# A nanobody against a phage protein

The target, a phage protein from a bacterial source, has the sequence: MKINTTIKIQGQEFTGIVTIDSYNIDEEYMEDFLAGEEEGIDEIRSWVDHKMGDISKVKASYKNGSLVATYSVGRGLKAEIELDYSSMATSEDMEDLDKESIEDMANELILATLEITKVEAA

The starting binder, a nanobody of 118 residues, has the sequence: QVQLVESGGGLVQPGGSLRLSCAASGFTFSDYLMNWYRQVPGQGLEWVTSILVEGLTLYADSVKGRFTVSRDNPKSTVSLQMNSLKPEDTGVYYCMARHKKYVGDKHWGQGTQVTVSS

Computed backbone of the complex, before any changes:
């Protein structure tokens, strides 16, 4: 089932398609979701979160004071963003990090601020 | 059942030290990054420190050089060594676990009180 999904990362919005396995979703929740009812929307949001967690990838690089990352969920959702790392590190701290640590920090900054703000049938 | 249980809070004089501990159960601890937050009276919740899955430590500017976070994956514990404590460090300290992948998978402890007063 294709879900039109809007996410927010550090206040910036991104929209794309996340495909979930809807076979095991309770019919009452599915009916509520298709009707726009909050309980159905909340249930589908939880399934989308789980799918995103299973297949998402984070790539990041740090250059000239800028932490730039890509958060991808399959082919249907891609967020390219410059991350504000100032809550967790100075630019001097960032200069000392290796590539793996830069990507780990980017992943934390994304997940700490990531909200699934909208889900709807595509 | 997921549980996070903080301990080690108490009353200490300015310049003193405390060691907080957070014992985790009910999840695969090594898949979670661990955080310390504090609730200061009259202010919002403030991030203090994080220790990432691979062991990278990050600190708020206000605690750098004074606080040290560590984790013990076999024991499913995270610890916060707090040195050179100031009255402004007073608050309720919360341990928080966030899954390295799932946005909705985060858990909070109940908190432990730290009071720095003469």
């Amino acid at each position: 089932m294709k879900i039109n999904t809007t996410i927010k990362i550090q206040g910036q919005e991104f929209t794309g398609i996340v495909t979930i396995d809807s076979y095991n979703i309770d019919e009452e929740y599915m009916e509520d979701f298709l009707a726009g009812e909050e309980e159905g929307i909340d249930e589908i949001r939880s399934w989308v979160d789980h799918k995103m967690g299973d297949i998402s990838k984070v790539k990041a690089s740090y250059k000239n004071g800028s932490l730039v990352a890509t958060y991808s969920v399959g082919r249907g959702l891609k967020a390219e963003i410059e991350l504000d790392y100032s809550s967790m590190a100075t630019s001097e701290d960032m200069e000392d990090l290796d590539k793996e640590s830069i990507e780990d920090m980017a992943n934390e900054l994304i997940l700490a601020t990531l909200e699934i703000t909208k889900v709807e049938a595509a | 059942q997921v549980q996070l249980v903080e301990s080690g809070g108490g009353l200490v004089q300015p310049g003193g030290s405390l060691r907080l501990s957070c014992a985790a159960s009910g999840f695969t601890f090594s898949d979670y990054l661990m955080n310390w937050y504090r609730q200061v009276p009259g202010q919002g919740l403030e991030w203090v420190t994080s220790i990432l899955v691979e062991g990278l430590t990050l600190y708020a500017d206000s605690v750098k050089g004074r606080f040290t976070v560590s984790r013990d994956n076999p024991k499913s514990t995270v610890s916060l060594q707090m040195n050179s404590l100031k009255p402004e460090d007073t608050g309720v300290y919360y341990c928080m676990a966030r899954h390295k992948k799932y946005v909705g998978d985060k858990h909070w402890g109940q908190g432990t009180q730290v009071t720095v007063s003469s």

The site considered here takes in two helical stretches of the target, around D49 to D54 and E100 to A112, together with neighbouring loops. Residues are numbered sequentially along each chain, without an antibody numbering scheme. Every structure is a prediction, and every effect on binding is a computational judgement of the modelled interface, never a measurement.

Each round makes replacements in the incumbent, the best binder so far, and is compared with it. The first incumbent is the starting nanobody, which cannot be placed on the target with confidence.

## The CDR loops

Round 1 makes L58V in CDR2 and K100R in CDR3, and the predicted effect on binding is a reduction. Both replacements are conservative, one shortening a hydrophobic side chain and the other keeping a positive charge. Neither binder has a reliable position on the target, so contacts cannot explain the difference.

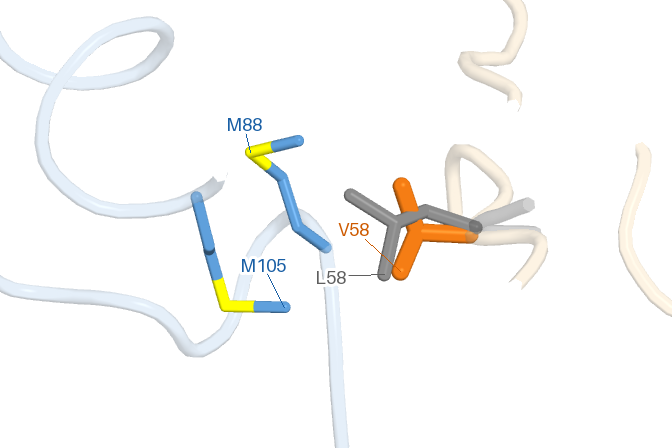
L58V near target M88 and M105, with the old side chain gray, the new one orange and the target's residues blue. Each close-up shows one of several predicted models, with close polar atoms joined by dashes; the discussion ignores those that don't recur across predictions.

Round 2 makes Y102N and G104N in CDR3, and the modelled interaction suffers. The loop gives up an aromatic ring and a flexible glycine for small amides. Either loss could matter, but the pose remains uncertain.

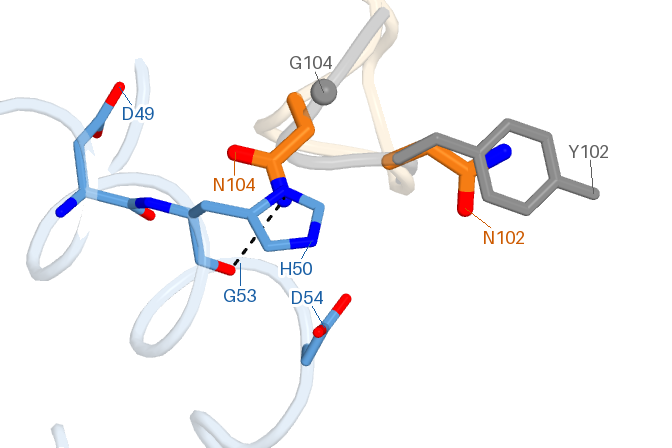
Y102N and G104N near target D49, H50, G53 and D54, with the old binder laid onto the new pose.

Round 3 sets E54L in CDR2 and R98P in CDR3 against the incumbent, and the variant is predicted to bind more weakly. Two charges disappear, and proline restricts the backbone at the base of CDR3. No dependable pose emerges to show which matters.

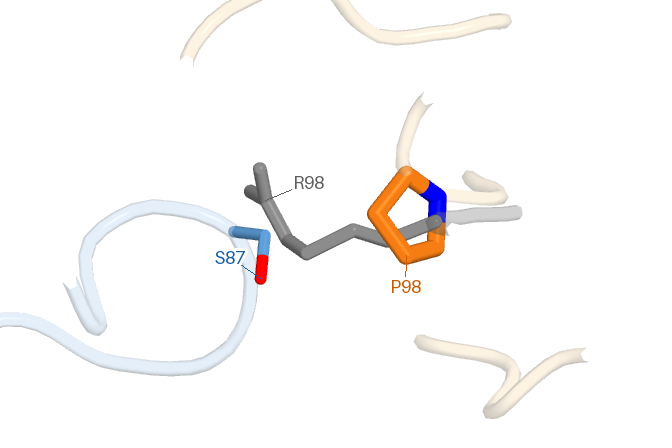
R98P near target S87, with the old binder laid onto the new pose.

Round 4 examines N35S in CDR1, Y59W in CDR2 and Y102F in CDR3, which together diminish predicted binding. They shorten a polar side chain, enlarge one ring and remove the hydroxyl from another. With the binder still unplaced, the cause is unresolved.

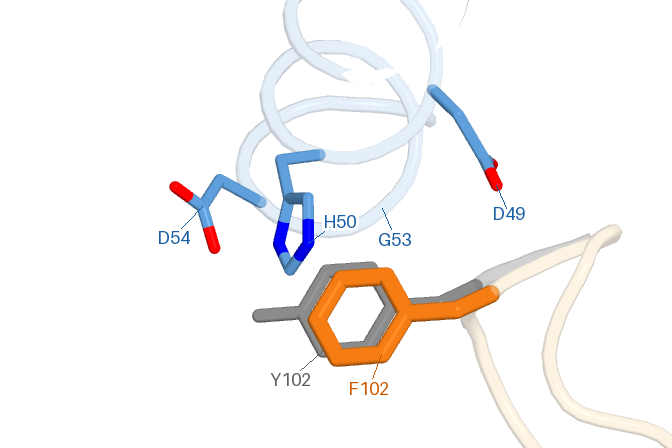
Y102F near target D49, H50, G53 and D54.

If E54N and Y102N are made, as in round 5, binding is expected to be compromised. Removing a negative charge might seem suitable for so acidic a target, but here it accompanies the loss of the CDR3 tyrosine, and the docking stays ambiguous.

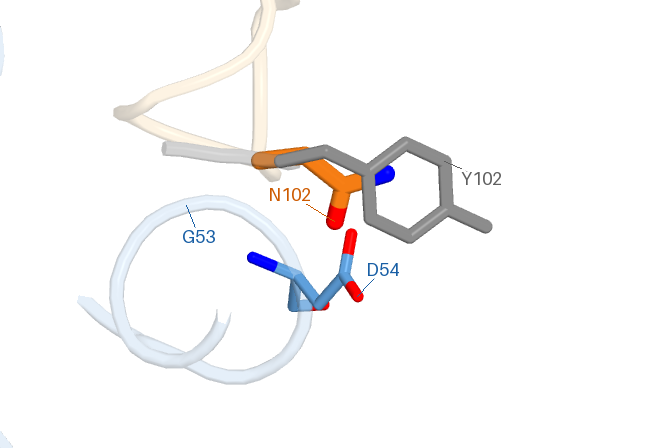
Y102N near target G53 and D54, with the old binder laid onto the new pose.

With Y102T and G104R in round 6, predicted affinity decreases. The added positive charge in CDR3 brings no settled pose, and so no contacts to interpret. The starting sequence remains the incumbent.

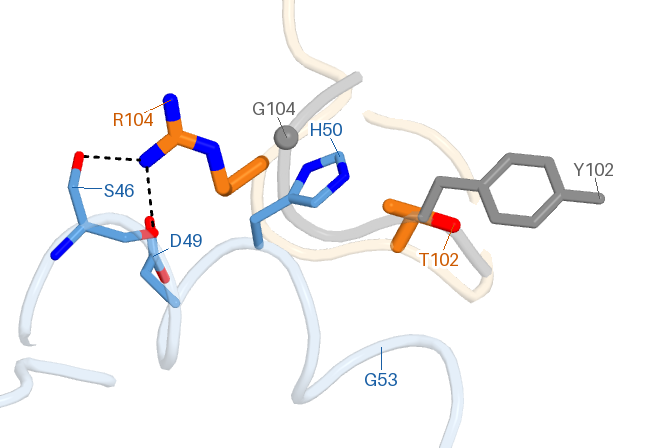
G104R and Y102T near target S46, D49, H50 and G53, with the old binder laid onto the new pose.

## The loops against the target helices

Round 7 makes K100N, K101H and V103I in CDR3, and the predicted effect is an improvement. The nanobody now adopts a defined pose. Its N100 hydrogen-bonds to target N107 through both side chain and backbone, while H101 rests against target G53, where the absence of a side chain leaves room for a ring. Binder I103 lies against target D49, L114 and I116 and forms a backbone hydrogen bond to D49.

The loop thus bridges both helical stretches, plausibly helped by more hydrophobic bulk at position 103, although the three contributions cannot be separated. All three are carried forward.

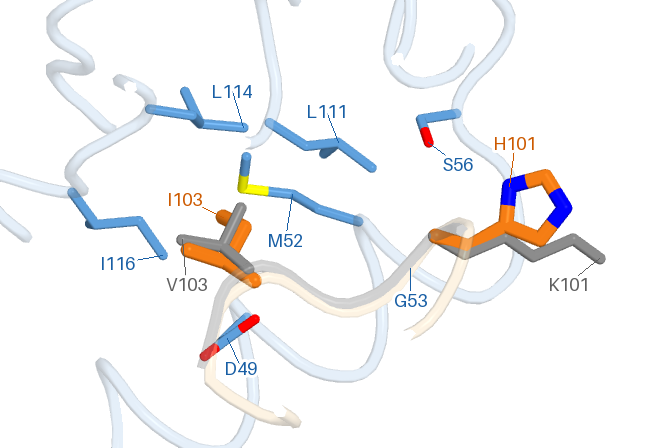
V103I and K101H among target D49, M52, G53, S56, L111, L114 and I116.

Round 8 makes L33Y in CDR1, E54S in CDR2 and R98L in CDR3, and the modelled interaction benefits greatly. Binder L33 lay against target E108. The tyrosine keeps that contact, extends it to D104 and N107, and hydrogen-bonds to both. Binder E54 pressed an acid against target D104, whereas serine hydrogen-bonds to that residue through side chain and backbone, probably relieving repulsion.

At binder position 98, leucine gives up the arginine's salt bridge with target E108, but keeps contact with A112 and adds L111, a hydrophobic pair well suited to it. Elsewhere, binder N35 gains a hydrogen bond to target E108, L52 meets target M105 and I103 meets target M52, while binder G104 loses its backbone bond to D49. This variant becomes the incumbent.

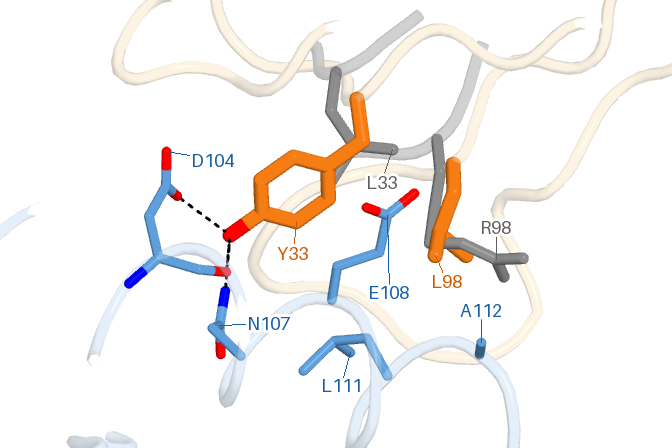
L33Y and R98L beside target D104, N107, E108, L111 and A112.

Round 9 sets S50N in CDR2 and N100R in CDR3 against the incumbent, and the variant is predicted to bind more tightly. Binder S50 only grazed target M88 and E108, while the longer asparagine reaches E108 with a hydrogen bond. Binder R100 keeps the backbone bond to target N107. Its charge may suit the acidic surface, though no salt bridge appears. Binder G104 regains its bond to target D49, and L58 loses contact with target M88.

Both replacements are kept. Arginine at 100 was also part of the unfavourable pair in round 1, so its value may depend on the surrounding sequence.

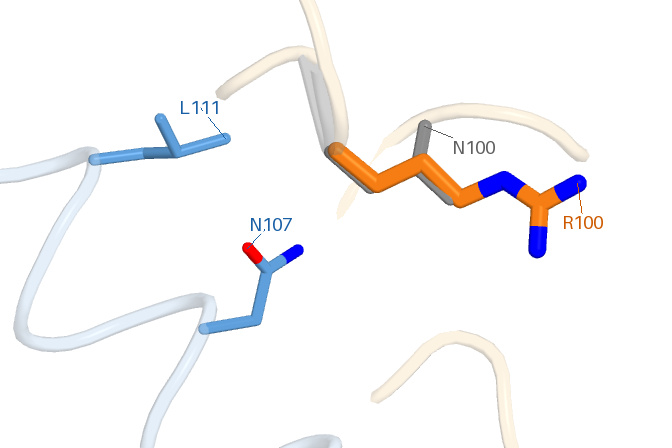
N100R beside target N107 and L111.

Round 10 examines Y33H in CDR1 and I103P in CDR3, which enhance predicted binding. The smaller histidine retains the hydrogen bond to target N107 and the contact with E108, but releases D104. Proline loses the backbone bond to target D49 and the contact with I116, yet still lies against D49, M52 and L114 and adds L111.

Binder L98 now also meets target E108, and K106 touches A112 and hydrogen-bonds to the backbone of L111, while binder S54 leaves target E100. One reading is that proline holds CDR3 in a shape that fits, outweighing the lost hydrogen bonds. The pair passes into the incumbent.

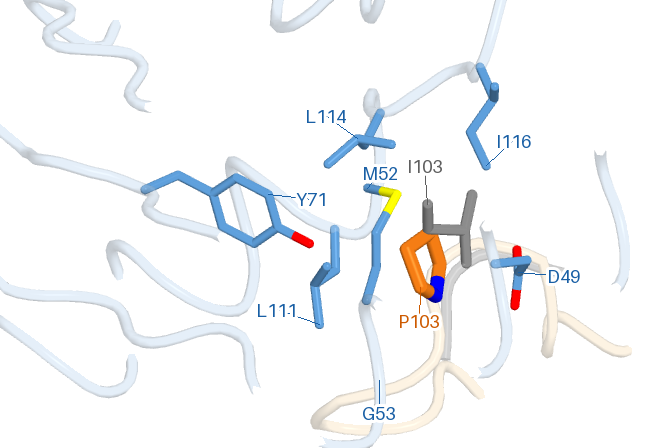
I103P among target D49, M52, G53, Y71, L111, L114 and I116.

## The surface around target E108 and the flanks of CDR3

If L58V and L98Y are made, as in round 11, binding is expected to be severely compromised. The variant can no longer be placed reliably. In the incumbent, L58 covers target M105, and L98 fits against target E108, L111 and A112. Valine may be too short for the first role or tyrosine too bulky for the second, but neither is tested alone.

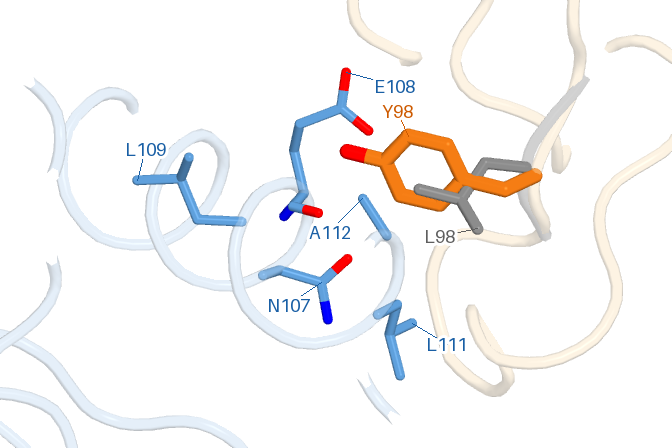
L98Y near target N107, E108, L109, L111 and A112, with the variant laid onto the earlier design's pose.

With N35H, V53T and L98R in round 12, predicted affinity decreases sharply. Binder H35 still touches target E108, but hydrogen-bonds to D104 instead. Binder T53 bonds to target E100, where valine merely brushed D104. The restored R98 forms its salt bridge with target E108 and touches L111, but no longer A112.

Binder W47 also loses target S87 and P103 loses target D49, although binder D61 escapes the like charge of target D93. The new polar contacts seem not to compensate for a disturbed fit, and the variant is set aside.

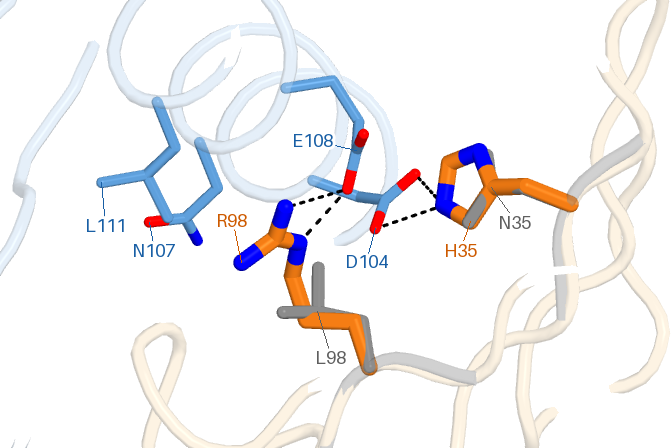
L98R and N35H beside target D104, N107, E108 and L111, with the old binder laid onto the new pose.

Round 13 makes Y102D, G104A and K106S in CDR3, and the predicted effect is a large reduction. No trustworthy pose remains. In the incumbent, Y102 lies over target H50 and G53 and hydrogen-bonds to D54, and the backbone of G104 bonds to target D49. Binder K106 touches target A112 and bonds to the backbone of L111 and L114. Aspartate would bring a negative charge near D49 and D54, alanine may restrict the turn, and serine probably lacks the lysine's reach.

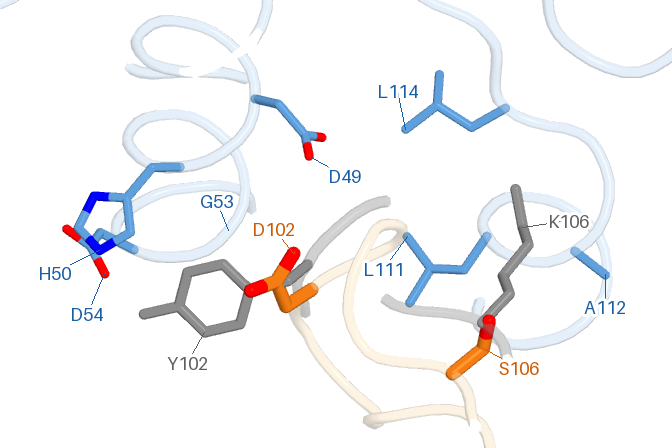
Y102D and K106S near target D49, H50, G53, D54, L111, A112 and L114.

Round 14 makes N35D, L56Y and K106D, one in each CDR, and the modelled interaction suffers badly. Binder D35 exchanges a hydrogen bond to target E108 for a close approach of like charges, and D106 holds none of the lysine's contacts steadily. Binder Y56 keeps the leucine's contact with target S101 and adds L97, but P103 loses target M52 and G104 its bond to D49. The two new acids are the likeliest cause on this negatively charged surface. The incumbent is unchanged.

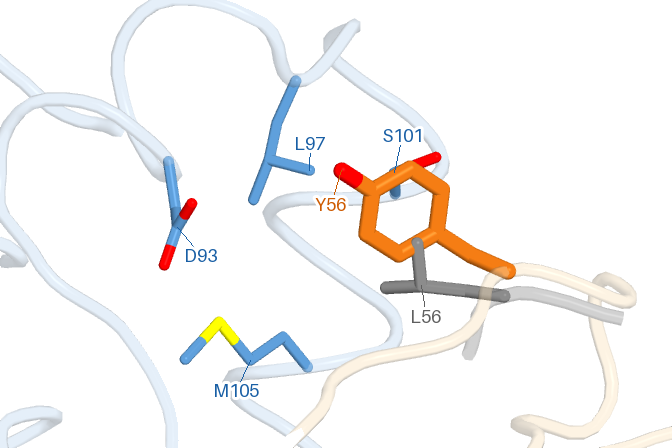
L56Y beside target D93, L97, S101 and M105.

## CDR2 and the tip of CDR3

Round 15 sets L52T and S54F in CDR2, with P103N in CDR3, against the incumbent, and the variant is predicted to bind far more weakly. Its placement becomes uncertain. Threonine shortens the binder side chain that lay along target D104 and E108, and phenylalanine removes the hydroxyl that bonded to D104. Asparagine puts a polar group where proline met target M52, L111 and L114. Any of these mismatches could contribute.

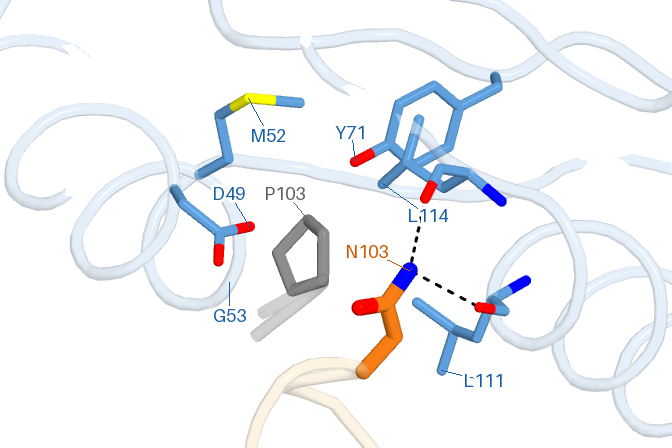
P103N near target D49, M52, G53, Y71, L111 and L114.

Round 16 examines S54R and Y102A, which diminish predicted binding. Binder R54 forms a salt bridge with target E100 and keeps the backbone bond to D104, but lacks the serine's side-chain bond. Binder A102 only skims target D49, G53 and L111, losing the tyrosine's contact with H50 and its bond to D54. Meanwhile binder L56 reaches target L97, and K106 shifts a hydrogen bond from the backbone of L114 to that of A112. The salt bridge apparently does not repay these losses, and neither replacement is kept.

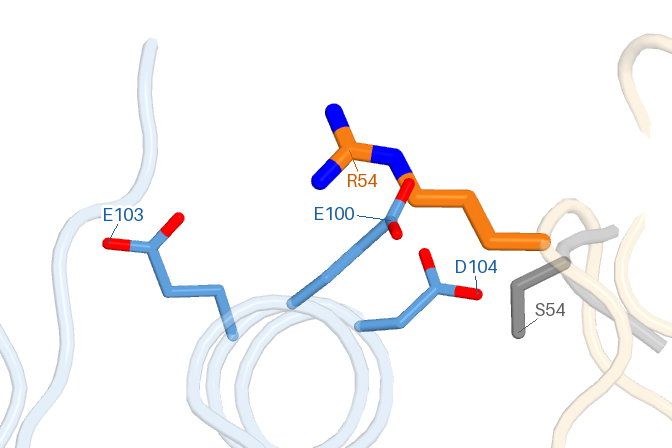
S54R beside target E100, E103 and D104.

If L52M and Y102W are made, as in round 17, binding is expected to be heavily compromised. Methionine keeps the leucine's contacts with target D104 and E108 and adds M105. Tryptophan still covers target H50 and G53, but hydrogen-bonds to the backbone of H50 in place of D54. Binder P103 loses target M52, and K106 trades its bonds to the backbone of L111 and L114 for one to A112. The larger ring may displace CDR3, though these modest shifts do not fully explain so large a fall.

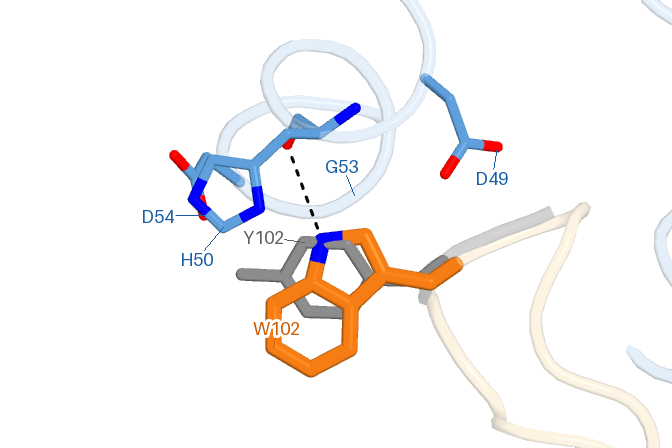
Y102W beside target D49, H50, G53 and D54.

With L56I and P103V in round 18, predicted affinity decreases steeply. Binder I56 retains target S101 and adds L97. Binder V103, however, touches only target L114, giving up D49, M52 and L111. Binder K106 loses target A112 and its bond to L114, while D61 moves away from the like charge of target D93. The pattern suggests that valine seats CDR3 less well than proline, although the isoleucine may share responsibility.

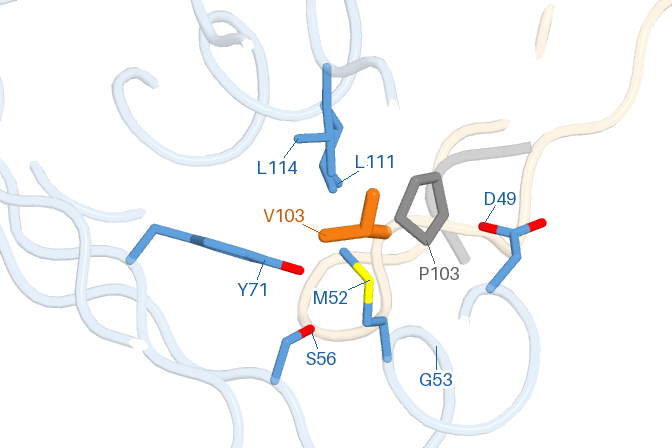
P103V among target D49, M52, G53, S56, Y71, L111 and L114.

## The interface as a whole

The best design is the incumbent from round 10, which has a confidently modelled interface and is predicted to bind far better than the start. It carries L33H, S50N, E54S, R98L, K100R, K101H and V103P.

Its sequence is: QVQLVESGGGLVQPGGSLRLSCAASGFTFSDYHMNWYRQVPGQGLEWVTNILVSGLTLYADSVKGRFTVSRDNPKSTVSLQMNSLKPEDTGVYYCMALHRHYPGDKHWGQGTQVTVSS

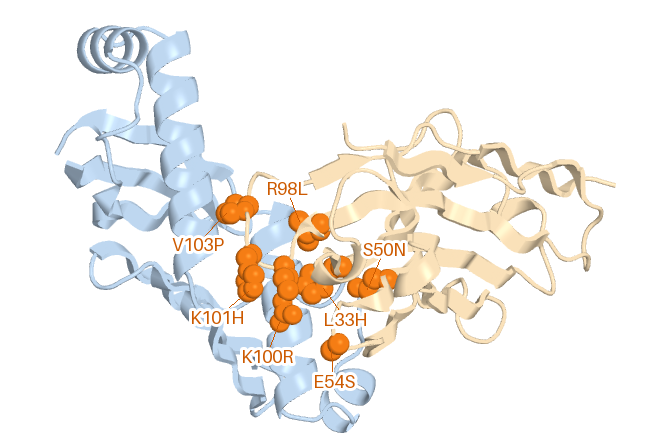
The whole complex, with the target pale blue, the binder pale orange and the side chains that differ from the start as orange spheres.

Because every round combines replacements, the preferences at single positions are inferences. The predictions favor a CDR3 that spans both helical stretches. Binder position 98 suits a leucine against target L111 and A112, and position 103 a compact, nonpolar proline against M52, L111 and L114. Binder H101 and Y102 supply rings over target G53, with the tyrosine also bonding to D54. The backbones of binder R100 and G104 engage target N107 and D49, and the long K106 reaches the target backbone at L111 and L114.

Along the acidic helix, the predictions favor neutral hydrogen-bonding side chains: binder H33 for target N107, N35 for E108 and S54 for D104. Binder N50 is retained too, although its bond to E108 does not persist in the best design. Leucines at binder positions 52, 56 and 58 cover the same helix. In the framework, W47 rests on target S87 and M88, and K64 forms a salt bridge with target D93, near the like-charged binder D61.

The predictions argue against acids at binder positions 35, 54, 102 and 106, against arginine or tyrosine at 98, and against giving up Y102 or P103. On this target, they favor preserving the close fit of CDR3 over gaining an additional salt bridge.